The target is ribosome maturation factor RimM from Bacillota.

Target sequence: MNSDKLVAIGKIAGTYGYAGWLKVIPLTDFPERFYKLDKVILNQGGKLGTFLVDGLKAHNNFYLFKFSGIDTVEVAQGFQNGILQIDESELYPLPEGYFYHFQLQGLSVYDEEKGLLGELTDIIETGANDVYVVDSPQYGEILIPAIKDVILAVKLEEKRMEIKLLPGLIED

Starting minibinder: MGKEYFRELAEKFSPEQMRGLGRAVAERAPNVSFEELVRRRENLVELVKEKDISEEKKEILREWAEMYLEEIERRRR

The two are predicted to dock like this:
């Protein structure tokens, strides 16, 4: 199931120069998607507007966006702390085996030996491998490293993730 | 989490992967029961005494044990 709601992809952290460029911190693990965007929705305190992307470039730890109609630093300053969003249907396709966090939240997690463990409720980004947080009624909170030896399959249409637990994770 | 689980992590994961997991350890410690915090810390303290774990990985395991100790002490205040 796909949501037809808006997905946040960046946060406006400031302005750059005098011509209306905006500094954007990515909220996605795949910021290369930005180069495919024709337009975005800017959400400033709940007020939404659709803006065309006229320019984009990487800069240090953030991206610089130029939007049509935002042509001076004074206008650009009005968008501080705004959120860049897109419709879920316009999400950048991820490489095979990669998933957006919203796709994984809520999946039922099954272990090949123990069966149903619980629901994936959170994802912790670590810089190396993500860690999936599973809420198991039987075993309590389970932290699962998102690596190939552990994550056997993700079946989004079935809302199911299949894993192989590491020894000792849920027993002494 | 038992001592065997932590040993398996040390055997399967590089030091860099283990440091990443440390962020999850720290972030989730407030959600762990007091008894489990104590058990996890004790398991880590015993694990670092074993001879077949590299000193770099032992340092990371000691950091995890300290994270659990910090949460234990926070709850005692």
């Amino acid at each position: 199931m796909n949501s037809d709601k808006l997905v946040a992809i960046g946060k406006i952290a400031g302005t750059y120069g005098y011509a209306g460029w905006l500094k954007v911190i990515p909220l996605t693990d795949f910021p290369e998607r930005f180069y495919k965007l024709d337009k975005v929705i800017l959400n400033q305190g709940g007020k939404l507007g659709t803006f065309l992307v006229d320019g984009l470039k990487a800069h240090n730890n953030f991206y610089l966006f130029k939007f049509s109609g935002i042509d001076t630093v004074e206008v650009a300053q009005g968008f501080q702390n705004g959120i860049l969003q897109i419709d879920e249907s316009e999400l950048y396709p991820l490489p095979e085996g990669y998933f957006y966090h919203f796709q994984l939240q809520g999946l039922s997690v099954y272990d090949e030996e123990k069966g149903l463990l619980g629901e994936l409720t959170d994802i912790i980004e670590t810089g190396a491998n993500d860690v999936y947080v599973v809420d198991s009624p039987q075993y309590g909170e389970i932290l699962i490293p998102a690596i190939k030896d552990v994550i056997l399959a993700v079946k989004l249409e079935e809302k199911r993730m299949e894993i192989k637990l590491l020894p000792g994770l849920i027993e002494d | 989490m038992g001592k065997e689980y932590f040993r398996e992590l040390a055997e399967k994961f590089s030091p860099e992967q283990m440091r990443g997991l440390g962020r999850a350890v720290a972030e989730r410690a407030p959600n762990v029961s007091f008894e489990e915090l104590v058990r996890r810390r004790e398991n880590l303290v015993e694990l670092v005494k074993e001879k077949d774990i590299s000193e770099e990985k032992k340092e990371i395991l000691r950091e995890w044990a300290e994270m659990y100790l910090e949460e234990i002490e926070r709850r005692r205040r």

All structures and effects on binding here are a prediction model's presumably reasonable guesses, not measurements.

## Round 1

With Gly2Ser + Tyr5Phe + Gln17Glu in the starting binder, predicted affinity rises. Ser2 keeps the backbone hydrogen bond to target Gly168 and adds a bond to target Glu171. Phe5, lacking tyrosine's hydroxyl, stays on the target's largely nonpolar Leu166–Leu169 loop and now also meets its Pro167. In helix 2, Glu17 settles against target Ala128. Their contributions cannot be separated, and all three carry forward as the running best.

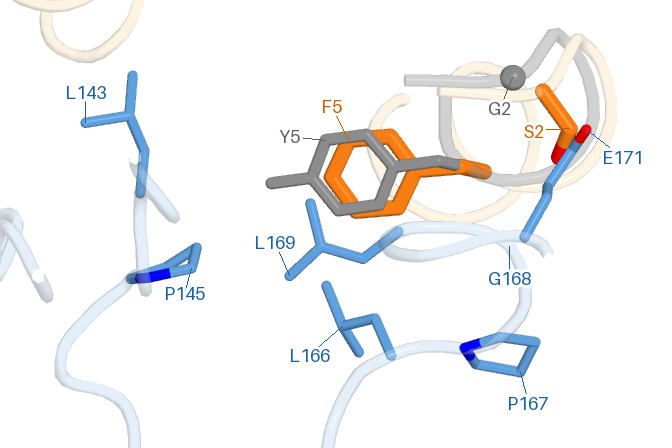
Tyr5Phe and Gly2Ser beside target Leu166–Leu169 and Glu171, with old side chains gray, new ones orange and target residues blue. Each close-up shows one of several predicted models, with close polar atoms joined by dashes; the text goes by what most predictions agree on, which may be fewer bonds.

## Round 2

Phe13Tyr + Leu21Tyr + Glu27Arg greatly improves predicted binding. Tyr13, in the loop after helix 1, keeps contact with target Ile147 and gains a hydrogen bond to target Asn129. Where Leu21 only grazed the surface, Tyr21 reaches target Val131 and Pro145 and hydrogen-bonds to the backbone of target Leu143. Arg27 turns a like-charge pairing with target Asp122 into a salt bridge. The tyrosines plausibly help by combining a ring for packing with a hydroxyl for bonding. All three substitutions are kept.

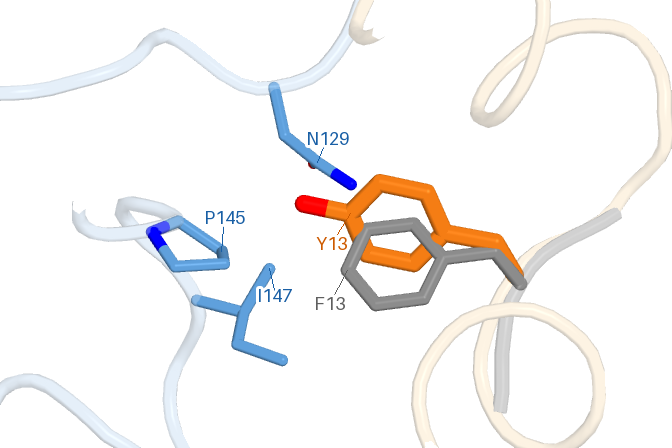
Phe13Tyr with target Asn129, Pro145 and Ile147.

## Round 3

Arg23Asp + Arg27Lys + Asn31Asp, all in helix 2, is predicted to be deleterious. Asp23 loses arginine's hydrogen bond to the backbone of target Thr126. Lys27 still touches target Ile124 but makes no salt bridge, and Asp31 puts a negative charge near target Glu141. Lost bonds and added repulsion may both contribute, and the running best stands.

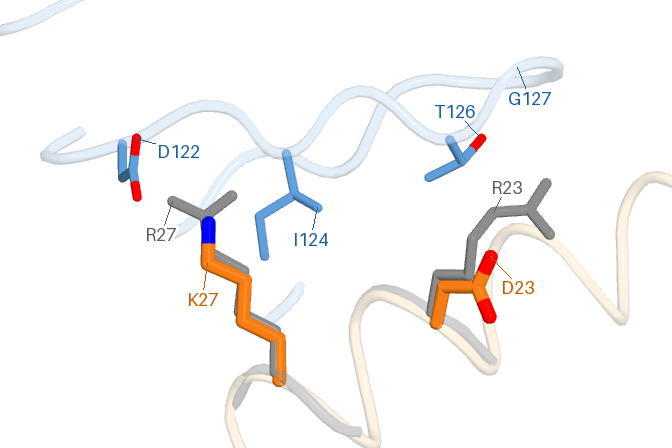
Arg27Lys and Arg23Asp near target Asp122, Ile124 and Thr126.

## Round 4

Pro15Val + Gly20Arg + Arg27Lys underperforms the running best in silico. Position 15 has no lasting target contact either way, and this time Lys27 preserves the salt bridge. Arg20 lies along the target's Thr126–Ala128 loop, which glycine only skimmed, while binder Tyr13 and Tyr21 lose their hydrogen bonds. Bulk at position 20 may shift how the binder sits.

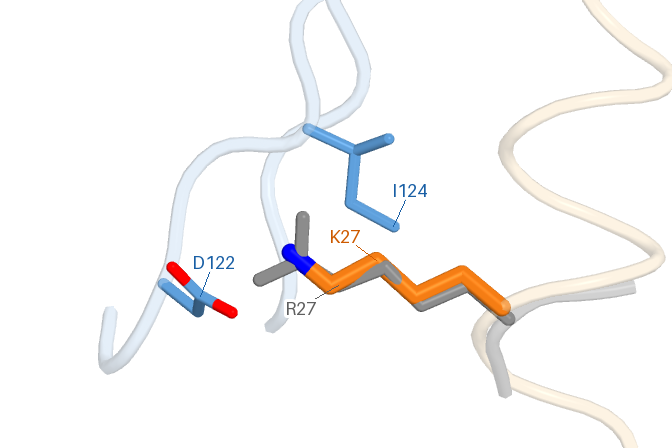
Arg27Lys with target Asp122 and Ile124.

## Round 5

Glu4Leu + Tyr13Asn + Gly20His makes predicted affinity fall sharply. Leu4 rests on target Pro167 as glutamate did. The smaller Asn13 loses target Asn129 and scarcely reaches target Ile147. His20 gains a hydrogen bond to the backbone of target Thr126, but binder Lys12 and Glu17 lose their bonds to target Asp149 and Asn129, respectively. The new contact apparently cannot offset these losses.

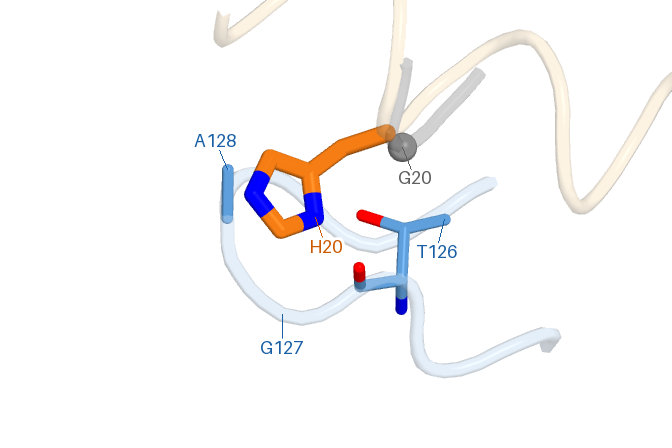
Gly20His against target Thr126, Gly127 and Ala128.

## Round 6

Val25Ile + Arg27Glu is predicted to be beneficial. Ile25 just brushes target Leu143, where valine had no stable contact. Glu27 stays on target Ile124 but gives up the salt bridge to target Asp122, restoring the like-charge pairing. Binder Arg28 now bridges to that aspartate instead, and binder Asn31 hydrogen-bonds to target Glu141. This rearrangement, the larger Ile25 or both may explain the gain. The pair joins the running best.

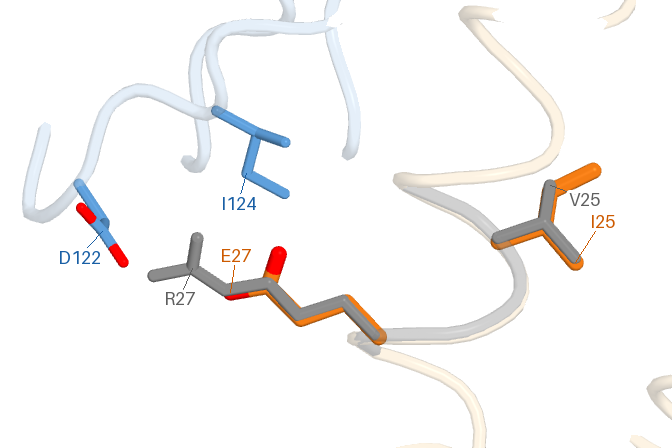
Arg27Glu and Val25Ile, shown with target Asp122 and Ile124.

## Round 7

With Met1Arg + Glu17Asn + Arg23His, predicted binding is much reduced. Arg1 retains target Leu169 but loses target Leu143, a natural partner for nonpolar methionine. The shorter Asn17 and His23 drop their hydrogen bonds to target Asn129 and Thr126, respectively. Binder Tyr13 also leaves that asparagine, and binder Arg28 parts from target Asp122, suggesting a widely loosened interface.

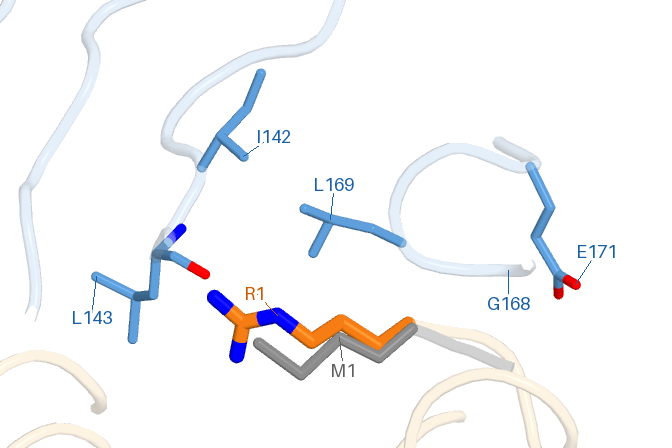
Met1Arg near target Leu143, Leu169 and Glu171.

## Round 8

Glu8Lys + Ala24Leu + Arg28Lys underperforms by a wide margin in silico. The variant cannot be placed reliably, so its contacts are unknown. In the running best, Glu8 touches target Pro167, Ala24 sits against target Ile124 and Val131, and Arg28 bridges target Asp122 and Glu141. Leucine may crowd the alanine's site, and lysine may be less able to span both acids.

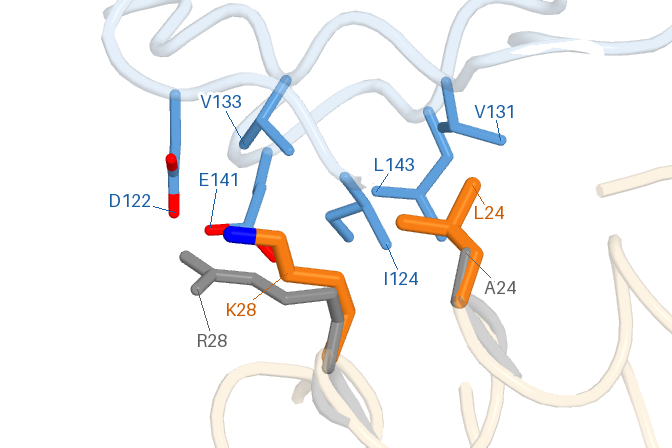
Arg28Lys and Ala24Leu laid onto the earlier design's pose, with target Asp122, Ile124, Val131 and Glu141.

## Round 9

Glu4Ile + Tyr13Lys + Arg28Asn is predicted to be strongly deleterious. No trustworthy bound arrangement emerges, leaving only the old contacts to reason from. Glu4 lay against target Pro167. Lys13 lacks the ring that met target Asn129 and Ile147, and the short, neutral Asn28 cannot form arginine's salt bridges. Either loss could be costly.

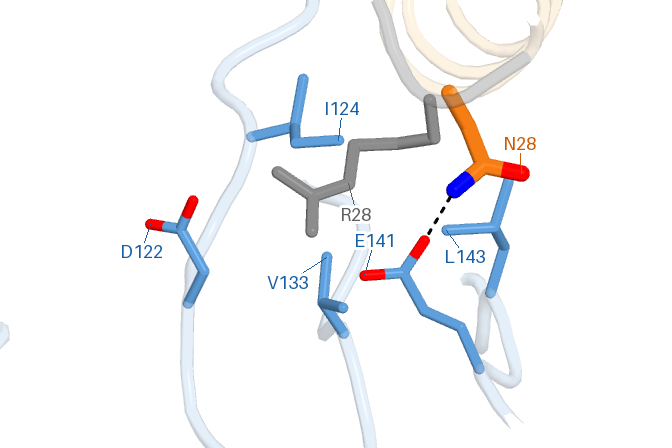
Arg28Asn with target Asp122, Ile124, Glu141 and Leu143.

## Round 10

After Ser2Lys + Lys12Tyr + Gly20His, predicted affinity falls steeply. Lys2 trades a hydrogen bond with target Glu171 for a salt bridge with target Asp172, while Tyr12 replaces the salt bridge to target Asp149 with a hydrogen bond. His20 again bonds to target Thr126, but binder Tyr13 and Glu17 both lose their bonds to target Asn129. Each new side chain finds a partner, seemingly at the expense of more valuable interactions.

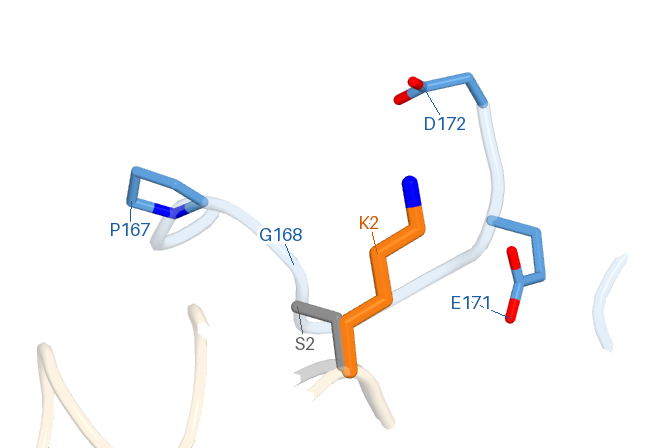
Ser2Lys beside target Gly168, Glu171 and Asp172.

## Round 11

Phe5Ile + Gly20Asn leaves predicted binding greatly reduced. The binder's position on the target becomes uncertain. Phe5 covered target Leu166, Gly168 and Leu169, and a smaller, branched isoleucine may fit that surface less well than a flat ring. Asn20 could equally be responsible, as it adds bulk beside target Thr126.

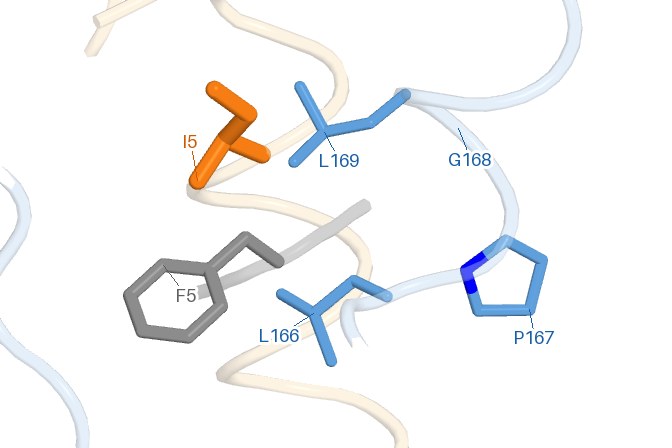
Phe5Ile at the target's Leu166–Leu169 loop.

## Round 12

In silico, Glu17Asp + Gly20Asn heavily underperforms the running best. Asp17 keeps the charge but is one methylene shorter, and no longer hydrogen-bonds to target Asn129. Asn20 bonds to the backbone of target Thr126, while binder Tyr13 loses its hold on target Asn129. Too little reach at position 17, crowding at position 20 or both would fit.

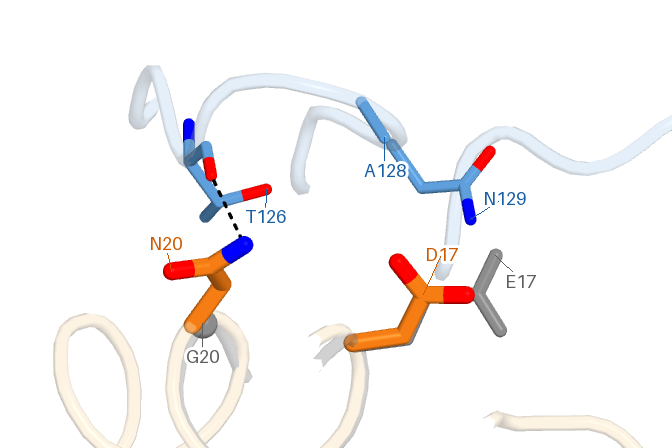
Glu17Asp and Gly20Asn with target Thr126, Ala128 and Asn129.

## Round 13

Tyr13Leu + Arg23Lys + Arg40Asn lowers predicted affinity. Leu13 preserves the nonpolar contact with target Ile147 but has no hydroxyl to offer target Asn129. Lys23, though still positive, loses the bond to the backbone of target Thr126. Position 40, in helix 3, has no persistent contact before or after, so the missing hydrogen bonds are the likelier cause.

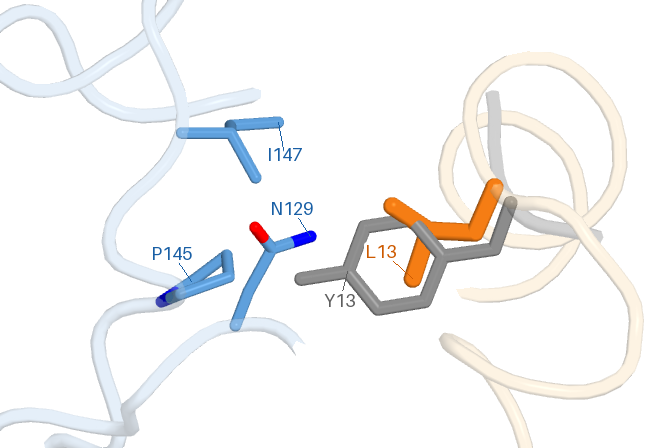
Tyr13Leu among target Asn129, Pro145 and Ile147.

## Round 14

Glu17Thr + Arg23Leu + Arg28Leu is predicted to be highly deleterious. The modelled complex is too uncertain to read contacts from. The replaced residues tied helix 2 to target Asn129, Thr126, Asp122 and Glu141. Leucine side chains cannot make such polar links, and threonine is probably too short to stand in for glutamate.

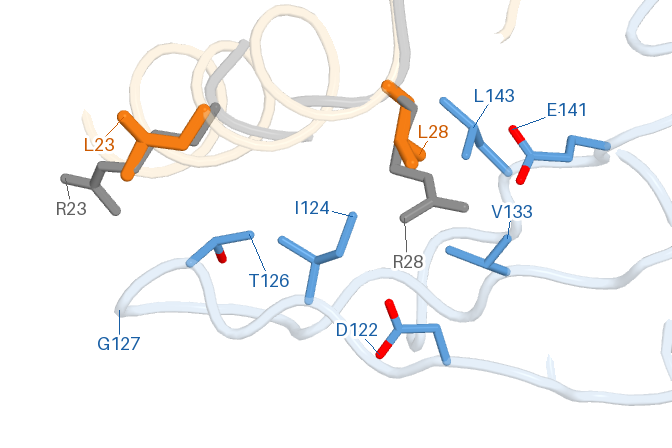
Arg28Leu and Arg23Leu near target Asp122, Ile124, Thr126 and Glu141.

## Round 15

With Glu8Ile + Gly20Leu + Arg23Gln, predicted binding is reduced. Ile8 adds contact with target Leu166, and Leu20 leans on target Thr126 and Ala128. However, Gln23 loses arginine's hydrogen bond, and the bonds from binder Phe5 to target Pro167 and from binder Tyr13 to target Asn129 disappear. The extra nonpolar contact appears insufficient to compensate.

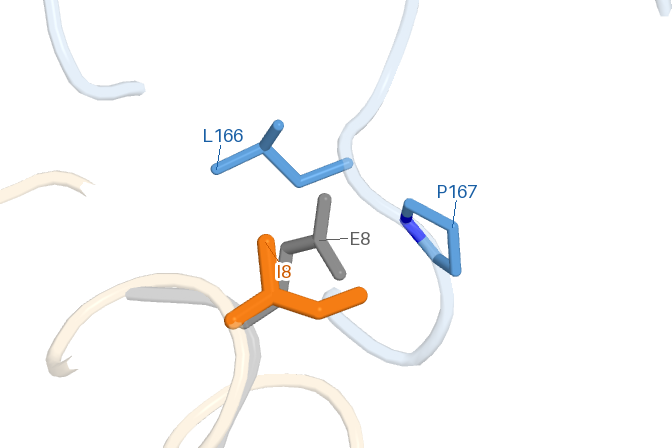
Glu8Ile against target Leu166 and Pro167.

## The overall best

The round 6 design is the overall best and far outperforms the start in silico. It carries Gly2Ser + Tyr5Phe + Phe13Tyr + Gln17Glu + Leu21Tyr + Val25Ile, with position 27 back at glutamate.

Final sequence: MSKEFFRELAEKYSPEEMRGYGRAIAERAPNVSFEELVRRRENLVELVKEKDISEEKKEILREWAEMYLEEIERRRR

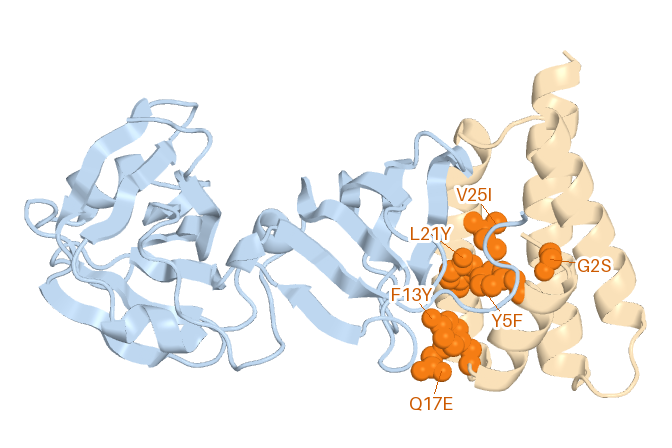
The final complex, with the target pale blue, the binder pale orange and side chains that differ from the start as orange spheres.

## What RimM wants from a binder

No substitution is tested alone, so preferences at single positions are inferences. The predictions favor an aromatic set on the binder: Phe5 on the target's Leu166–Leu169 loop, Tyr13 against target Asn129 and Ile147, and Tyr21 over target Val131 and Pro145. Nonpolar Met1 and Ile25 and a small Ser2 accompany them.

They also favor polar side chains with enough reach: Lys12 for target Asp149, Glu17 for target Asn129, Arg23 for the backbone of target Thr126, and Arg28 for target Asp122 and Glu141. With that last arginine in place, binder position 27 need not be positive.

The predictions favor keeping binder Gly20 and, on thinner evidence, a small Ala24. They argue against shortening Glu17, replacing Arg23 or Arg28, or adding contacts at the cost of the hydrogen bonds to target Asn129.